Client: The target is 3-hydroxyacyl-[acyl-carrier-protein] dehydratase from Mucilaginibacter: MLKDSLYTVNALKHADQQIEAMLVLHPGHAIFKGHYPTQPVLPGACMLQMIKEVLEQALDRQLQLIKAGQIKFLNMIDPEKNAEVGMLIKYIPEDNLLKVTATLTTADGAACKLQGMFQLN

The starting minibinder is: EKYFKIIFKILISVIKDLNKEVGKKVKKLLKKAKNKKSYRKALKEVIKILKKGGLKSLAKSLEFFFYFLD

Folding the sequences together gives this model.
Amino acid sequence: MLKDSLYTVNALKHADQQIEAMLVLHPGHAIFKGHYPTQPVLPGACMLQMIKEVLEQALDRQLQLIKAGQIKFLNMIDPEKNAEVGMLIKYIPEDNLLKVTATLTTADGAACKLQGMFQLN
Amino acid sequence: EKYFKIIFKILISVIKDLNKEVGKKVKKLLKKAKNKKSYRKALKEVIKILKKGGLKSLAKSLEFFFYFLD
Repeated sequence: MLKDSLYTVNALKHADQQIEAMLVLHPGHAIFKGHYPTQPVLPGACMLQMIKEVLEQALDRQLQLIKAGQIKFLNMIDPEKNAEVGMLIKYIPEDNLLKVTATLTTADGAACKLQGMFQLN
Repeated sequence: EKYFKIIFKILISVIKDLNKEVGKKVKKLLKKAKNKKSYRKALKEVIKILKKGGLKSLAKSLEFFFYFLD
């Protein structure tokens, strides 16, 4: 939905049930057009969708985020100021479920932390 | 506007998996919107529904996104 449109995955390392990714946001994306001239703001829903899409790419499986035990949006992401986003995902498989922790980080610090459950399809 | 349709698609996709009943309410509300004025009104209602449905962090994030919309 958003991959290769709102952002690109510039680097992805997957080992030991851990995924480290470097993403680049596209501030020219249509979702931001209504924010100008003030400033563009990446919505938290996009951050959750990005976590899902990166995890799907790394596992080559379709997933659904079915529970969010904790969602924290710690800092706003302005894609013009911080286009580079680091993502760290750790997961523990449990039958057809994954217990997931994910953090999105920019030069300004942690922007999002998720503790949740994904379901394998 | 196209950017409203994009944010609505993402909201529906994320919310429906987390809470099916909240997602149904949001989907119904957002499908009725047709212009900038009604899309803005629908987003304000989505924020309220998310708060009541236990998705307060998403609601706050959406409030911030809404604040910067022209």

Consultant: Every structure and binding change here is a computational prediction, not a measurement.

Client: Is the D17N/L69V variant predicted to be a stronger binder?

Consultant: No, it's predicted to be much weaker. D17, in the binder's first helix, rests against the target's Q64, whereas neutral asparagine only grazes that area. In the binder's tail, the shorter V69 keeps the target's H35 but loses G34. Either loss could matter.

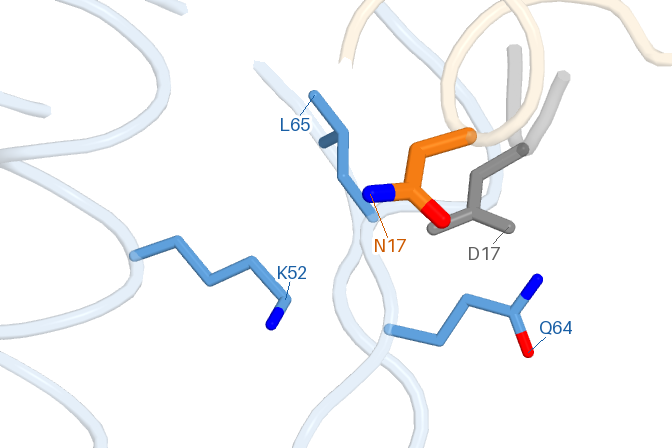
D17N near the target's K52, Q64 and L65, with the old side chain gray, the new one orange and target residues blue. Here and below, any dashes link polar atoms that lie close in one sampled model; the text follows the consensus of the predictions, so the two can differ.

Client: Relative to the current lead, would I6E/K25E be expected to raise or lower binding?

Consultant: Lower it sharply, the prediction says. The binder's I6 lies against the target's H29, A30 and I31. Glutamate keeps only A30 of these, forms a salt bridge with the target's K33, and the pose shifts. Charge may suit this patch poorly, though K25E, which has no steady contact, isn't tested separately.

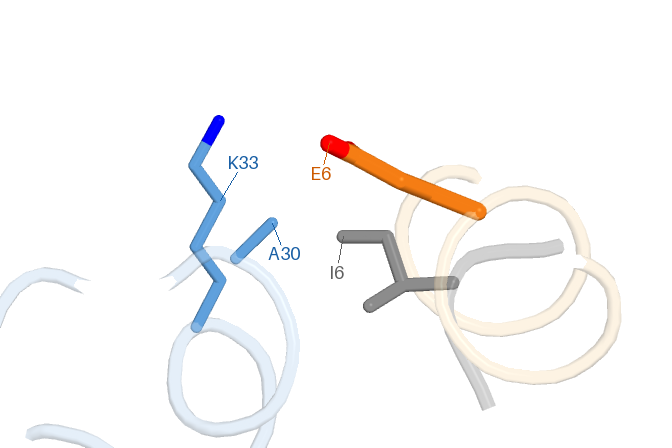
I6E with the target's A30 and K33, the old binder overlaid on the new pose.

Client: Would Y3H/L11W be a step backward?

Consultant: Yes, predicted binding worsens greatly, and no reliable placement emerges. The binder's Y3 originally covers the target's I31, K33 and G34, while its L11 just brushes the target's A45. A smaller ring at 3 might cover less, or tryptophan might crowd the interface.

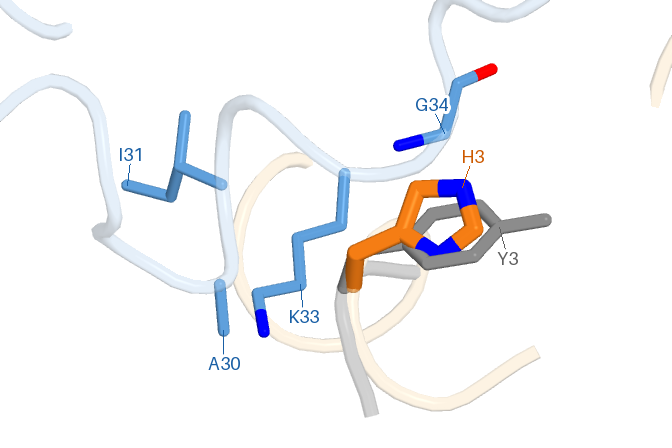
Y3H beside the target's A30, I31, K33 and G34.

Client: Is K2E/F68I worth pursuing?

Consultant: No, it's computed to bind far worse. Position 2 loses the target's A30. In the fourth helix, isoleucine keeps the target's H35, V41 and M76 but misses T38 and Q39, which the broader F68 ring reaches. A new salt bridge from binder D17 to target K52 apparently cannot compensate.

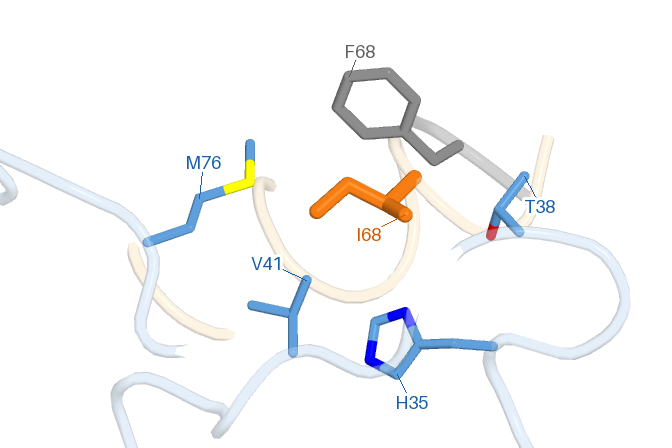
F68I with the target's H35, T38, V41 and M76, the old binder overlaid on the new pose.

Client: Good or bad for predicted binding: Y3H/F64M?

Consultant: Good, the model says, and this becomes the current lead. Histidine keeps the target's I31 and G34 while giving up K33. Methionine, like the phenylalanine before it, meets the target's M76. Its flexibility may improve the fit, but the contacts don't explain the gain or say which mutation supplies it. Since H3 is tolerated here, L11W looks the likelier problem earlier.

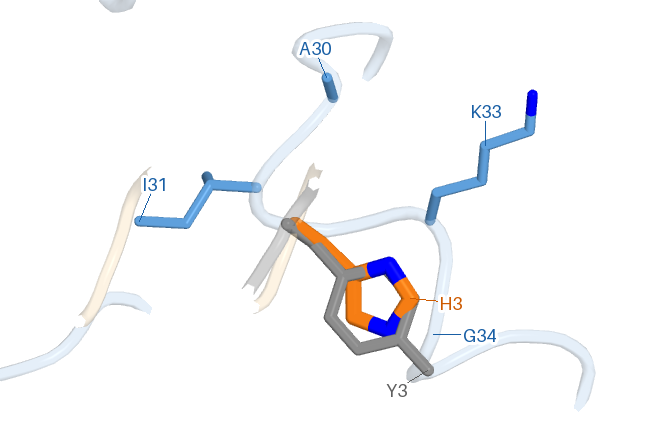
Y3H and the target's A30, I31, K33 and G34.

Client: Which direction does modelled binding move with I6F/F65I?

Consultant: Steeply downward in the prediction, with no trustworthy pose. The binder's I6 and F65 both touch the target's I31, and F65 also meets its H35 and P43. Swapping the ring and the branched chain preserves hydrophobicity, so shape is probably the trouble.

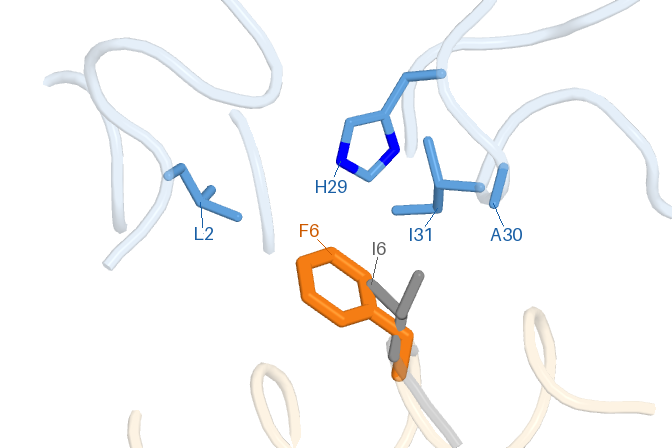
I6F beside the target's L2, H29, A30 and I31.

Client: Is the S61V variant predicted to be a stronger binder?

Consultant: No, it's expected to be far weaker, and the complex becomes uncertain. S61, in the fourth helix, hydrogen-bonds to the backbone of the target's G44 and sits against its F73. Valine lacks the hydroxyl and adds bulk, so this spot seems to need something small and polar.

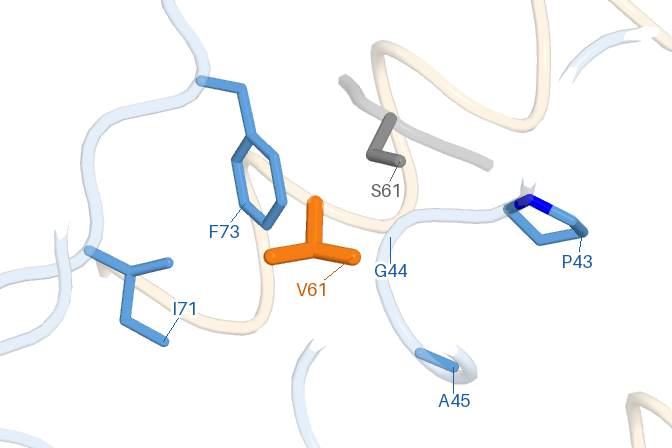
S61V among the target's P43, G44, A45, I71 and F73.

Client: Would S57A/L69E be expected to raise or lower binding?

Consultant: It's predicted to lower it a great deal. Alanine still touches the target's I71 and F73 but loses serine's hydrogen bond to the I71 backbone. Glutamate makes only glancing contact where leucine lay on the target's G34 and H35. Backbone hydrogen bonds from binder D70 and F65 to those two residues also vanish, suggesting a loosened tail.

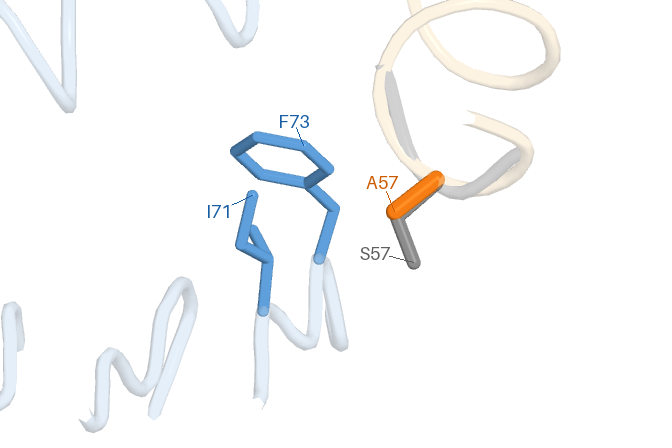
S57A next to the target's I71 and F73.

Client: Would I10P/L69F be a step backward?

Consultant: Yes, a large one by prediction. The binder's I10 nestles against the target's L2, A45 and C46, and proline retains only C46. Proline also disrupts helices, which may be why the binder's H3 and I6 lose contacts. F69 keeps leucine's partners, so suspicion falls mainly on I10P.

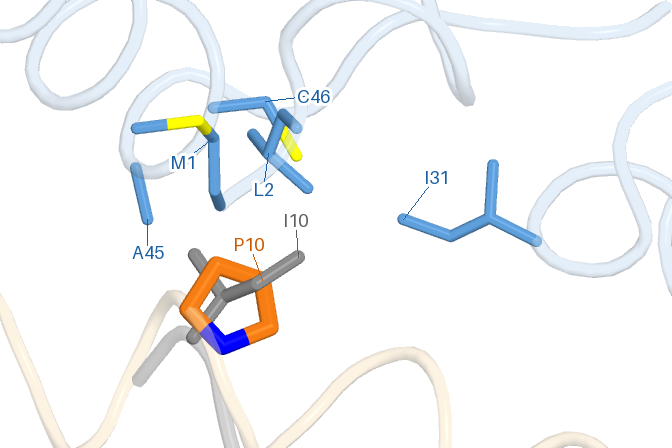
I10P with the target's M1, L2, I31, A45 and C46.

Client: Is F65S worth pursuing?

Consultant: No, modelled binding is far worse. Serine only skims the surface where the ring lay against the target's I31, H35 and P43, and the backbone hydrogen bond to H35 goes. The binder's I7, L58 and L69 lose contacts too, so F65 appears to anchor both contacting helices.

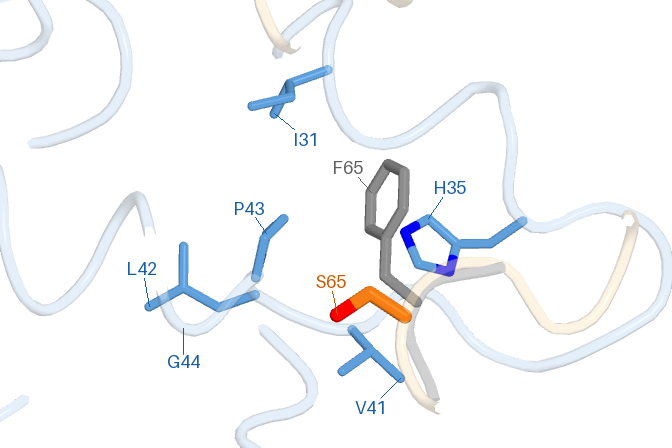
F65S facing the target's I31, H35, V41, L42, P43 and G44.

Client: Good or bad for computed binding: I10S/V14T?

Consultant: Very bad, by the prediction, which finds no dependable pose. These binder positions lie a helical turn apart, facing the target's L2, A45, C46 and L48. Putting hydroxyls against that largely nonpolar surface probably sacrifices hydrophobic packing.

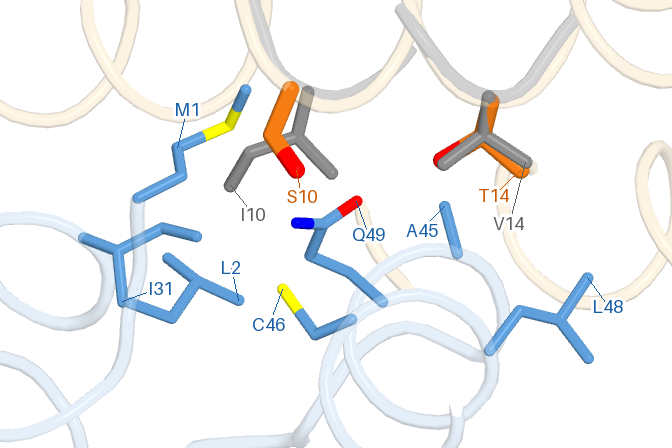
I10S/V14T overlaid on the earlier pose, with the target's M1, L2, I31, A45, C46, L48 and Q49.

Client: Which direction does predicted binding move with V22A?

Consultant: Upward, according to the model, so V22A joins Y3H/F64M in the current lead. Neither valine nor alanine at this second-helix position steadily touches the target, so contacts offer no explanation. Alanine favors helices and might help the binder hold its shape.

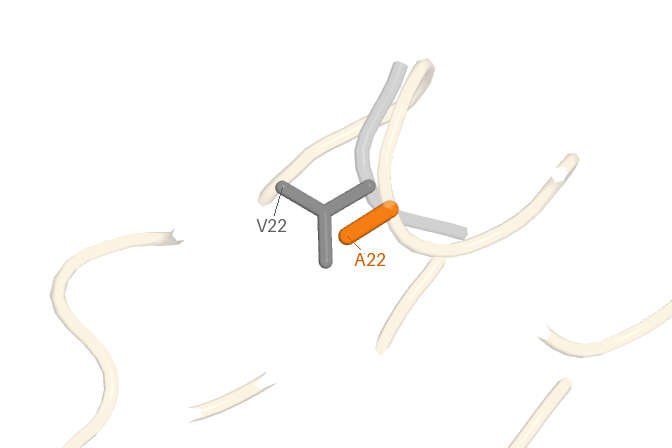
V22A, with no target residue close enough to draw.

Client: On this lead, is the F65S variant expected to be a stronger binder?

Consultant: No, again it's predicted to be much weaker. Serine barely reaches the target's V41 and P43, and the ring's contacts with I31 and H35 are gone. The binder's I7, V14 and L58 also lose partners, reinforcing the case for F65 as an anchor.

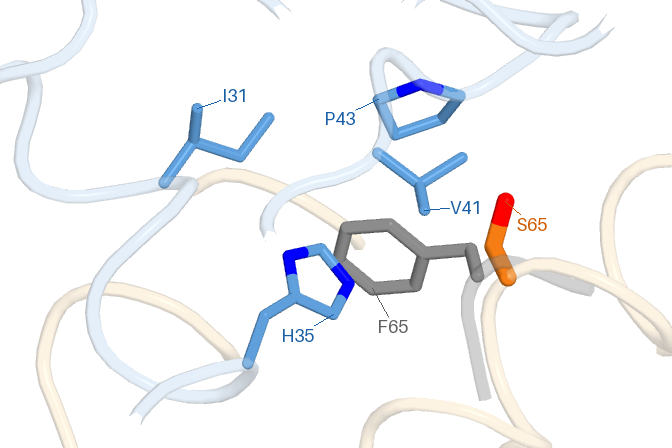
F65S near the target's I31, H35, V41 and P43.

Client: Would I10V/V14L be expected to raise or lower binding?

Consultant: Lower it, by the prediction, though less severely than I10S/V14T. V10 keeps isoleucine's partners and adds the target's M1 and Q49, while L14 meets the target's A45 and L48 as valine does. Those contacts don't explain the decline, but moving bulk along the helix may spoil the fit.

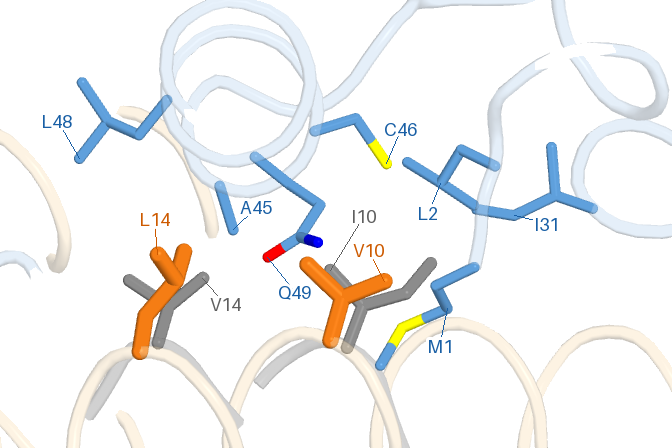
I10V/V14L against the target's M1, L2, I31, A45, C46, L48 and Q49.

Client: Would I7T/S57Q be a step backward?

Consultant: Yes, computed binding drops heavily. I7 lies on the target's I31 and P43, whereas the smaller, polar threonine just grazes I31, and neighboring binder I6 loses contacts. Glutamine hydrogen-bonds to the target's backbone at F73 instead of I71. Both variants that lose the I71 bond fare badly, but each carries another mutation.

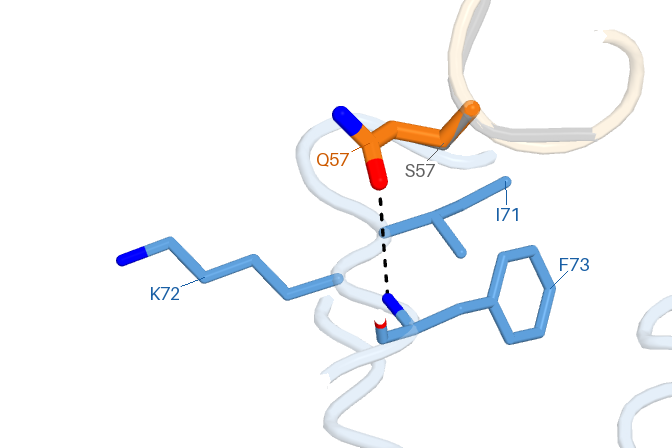
S57Q beside the target's I71, K72 and F73.

Client: Is S13L/V14I worth pursuing?

Consultant: No, it's predicted to bind far worse. Position 13 still touches the target's M1, and position 14 its A45 and L48. Elsewhere contacts rearrange: the binder's I10 loses the target's C46, and its L58 loses the target's L48. The added bulk may nudge the helices out of place.

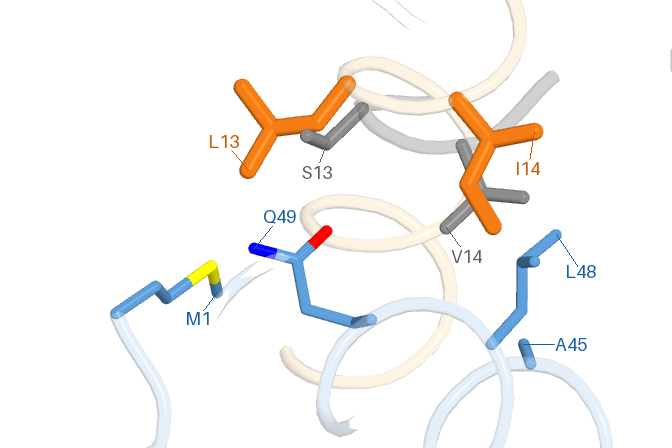
S13L/V14I with the target's M1, A45, L48 and Q49.

Client: Which design comes out best?

Consultant: Y3H/F64M/V22A, which has a confidently modelled interface and is predicted to bind far better than the start: EKHFKIIFKILISVIKDLNKEAGKKVKKLLKKAKNKKSYRKALKEVIKILKKGGLKSLAKSLEMFFYFLD

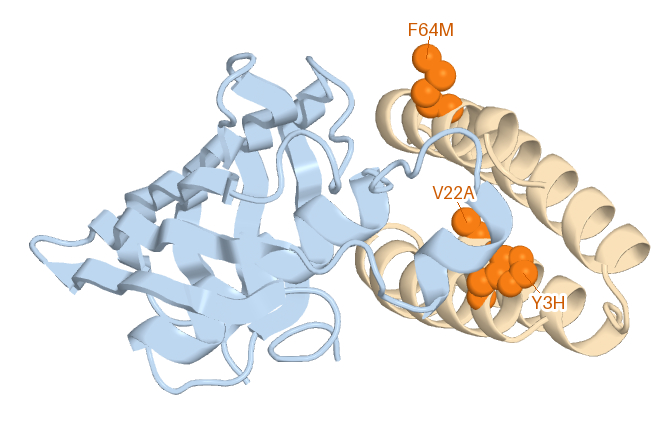
The whole final complex, with the target pale blue, the binder pale orange and the changed side chains as orange spheres.

Client: What does this target want from a binder?

Consultant: The predictions favor two closely fitted helices. The clearest requirements are in the binder's fourth helix: aromatic F65 against the target's I31, H35 and P43, and small S61 bonding to the target's G44 backbone. Paired mutations tentatively support keeping the S57 hydroxyl, the F68 ring and L69.

In the binder's first helix, the predictions favor aliphatic I6, I7, I10 and V14 along the target's I31, P43, A45 and L48. Binder H3 and M64 work as a pair, and A22 helps away from the interface.

They argue against polar or charged replacements on the hydrophobic face, proline in the first helix, and extra bulk at binder positions 11, 13, 14 and 61. Even swaps between similar hydrophobic residues can lower predicted binding, so shape seems to matter alongside chemistry.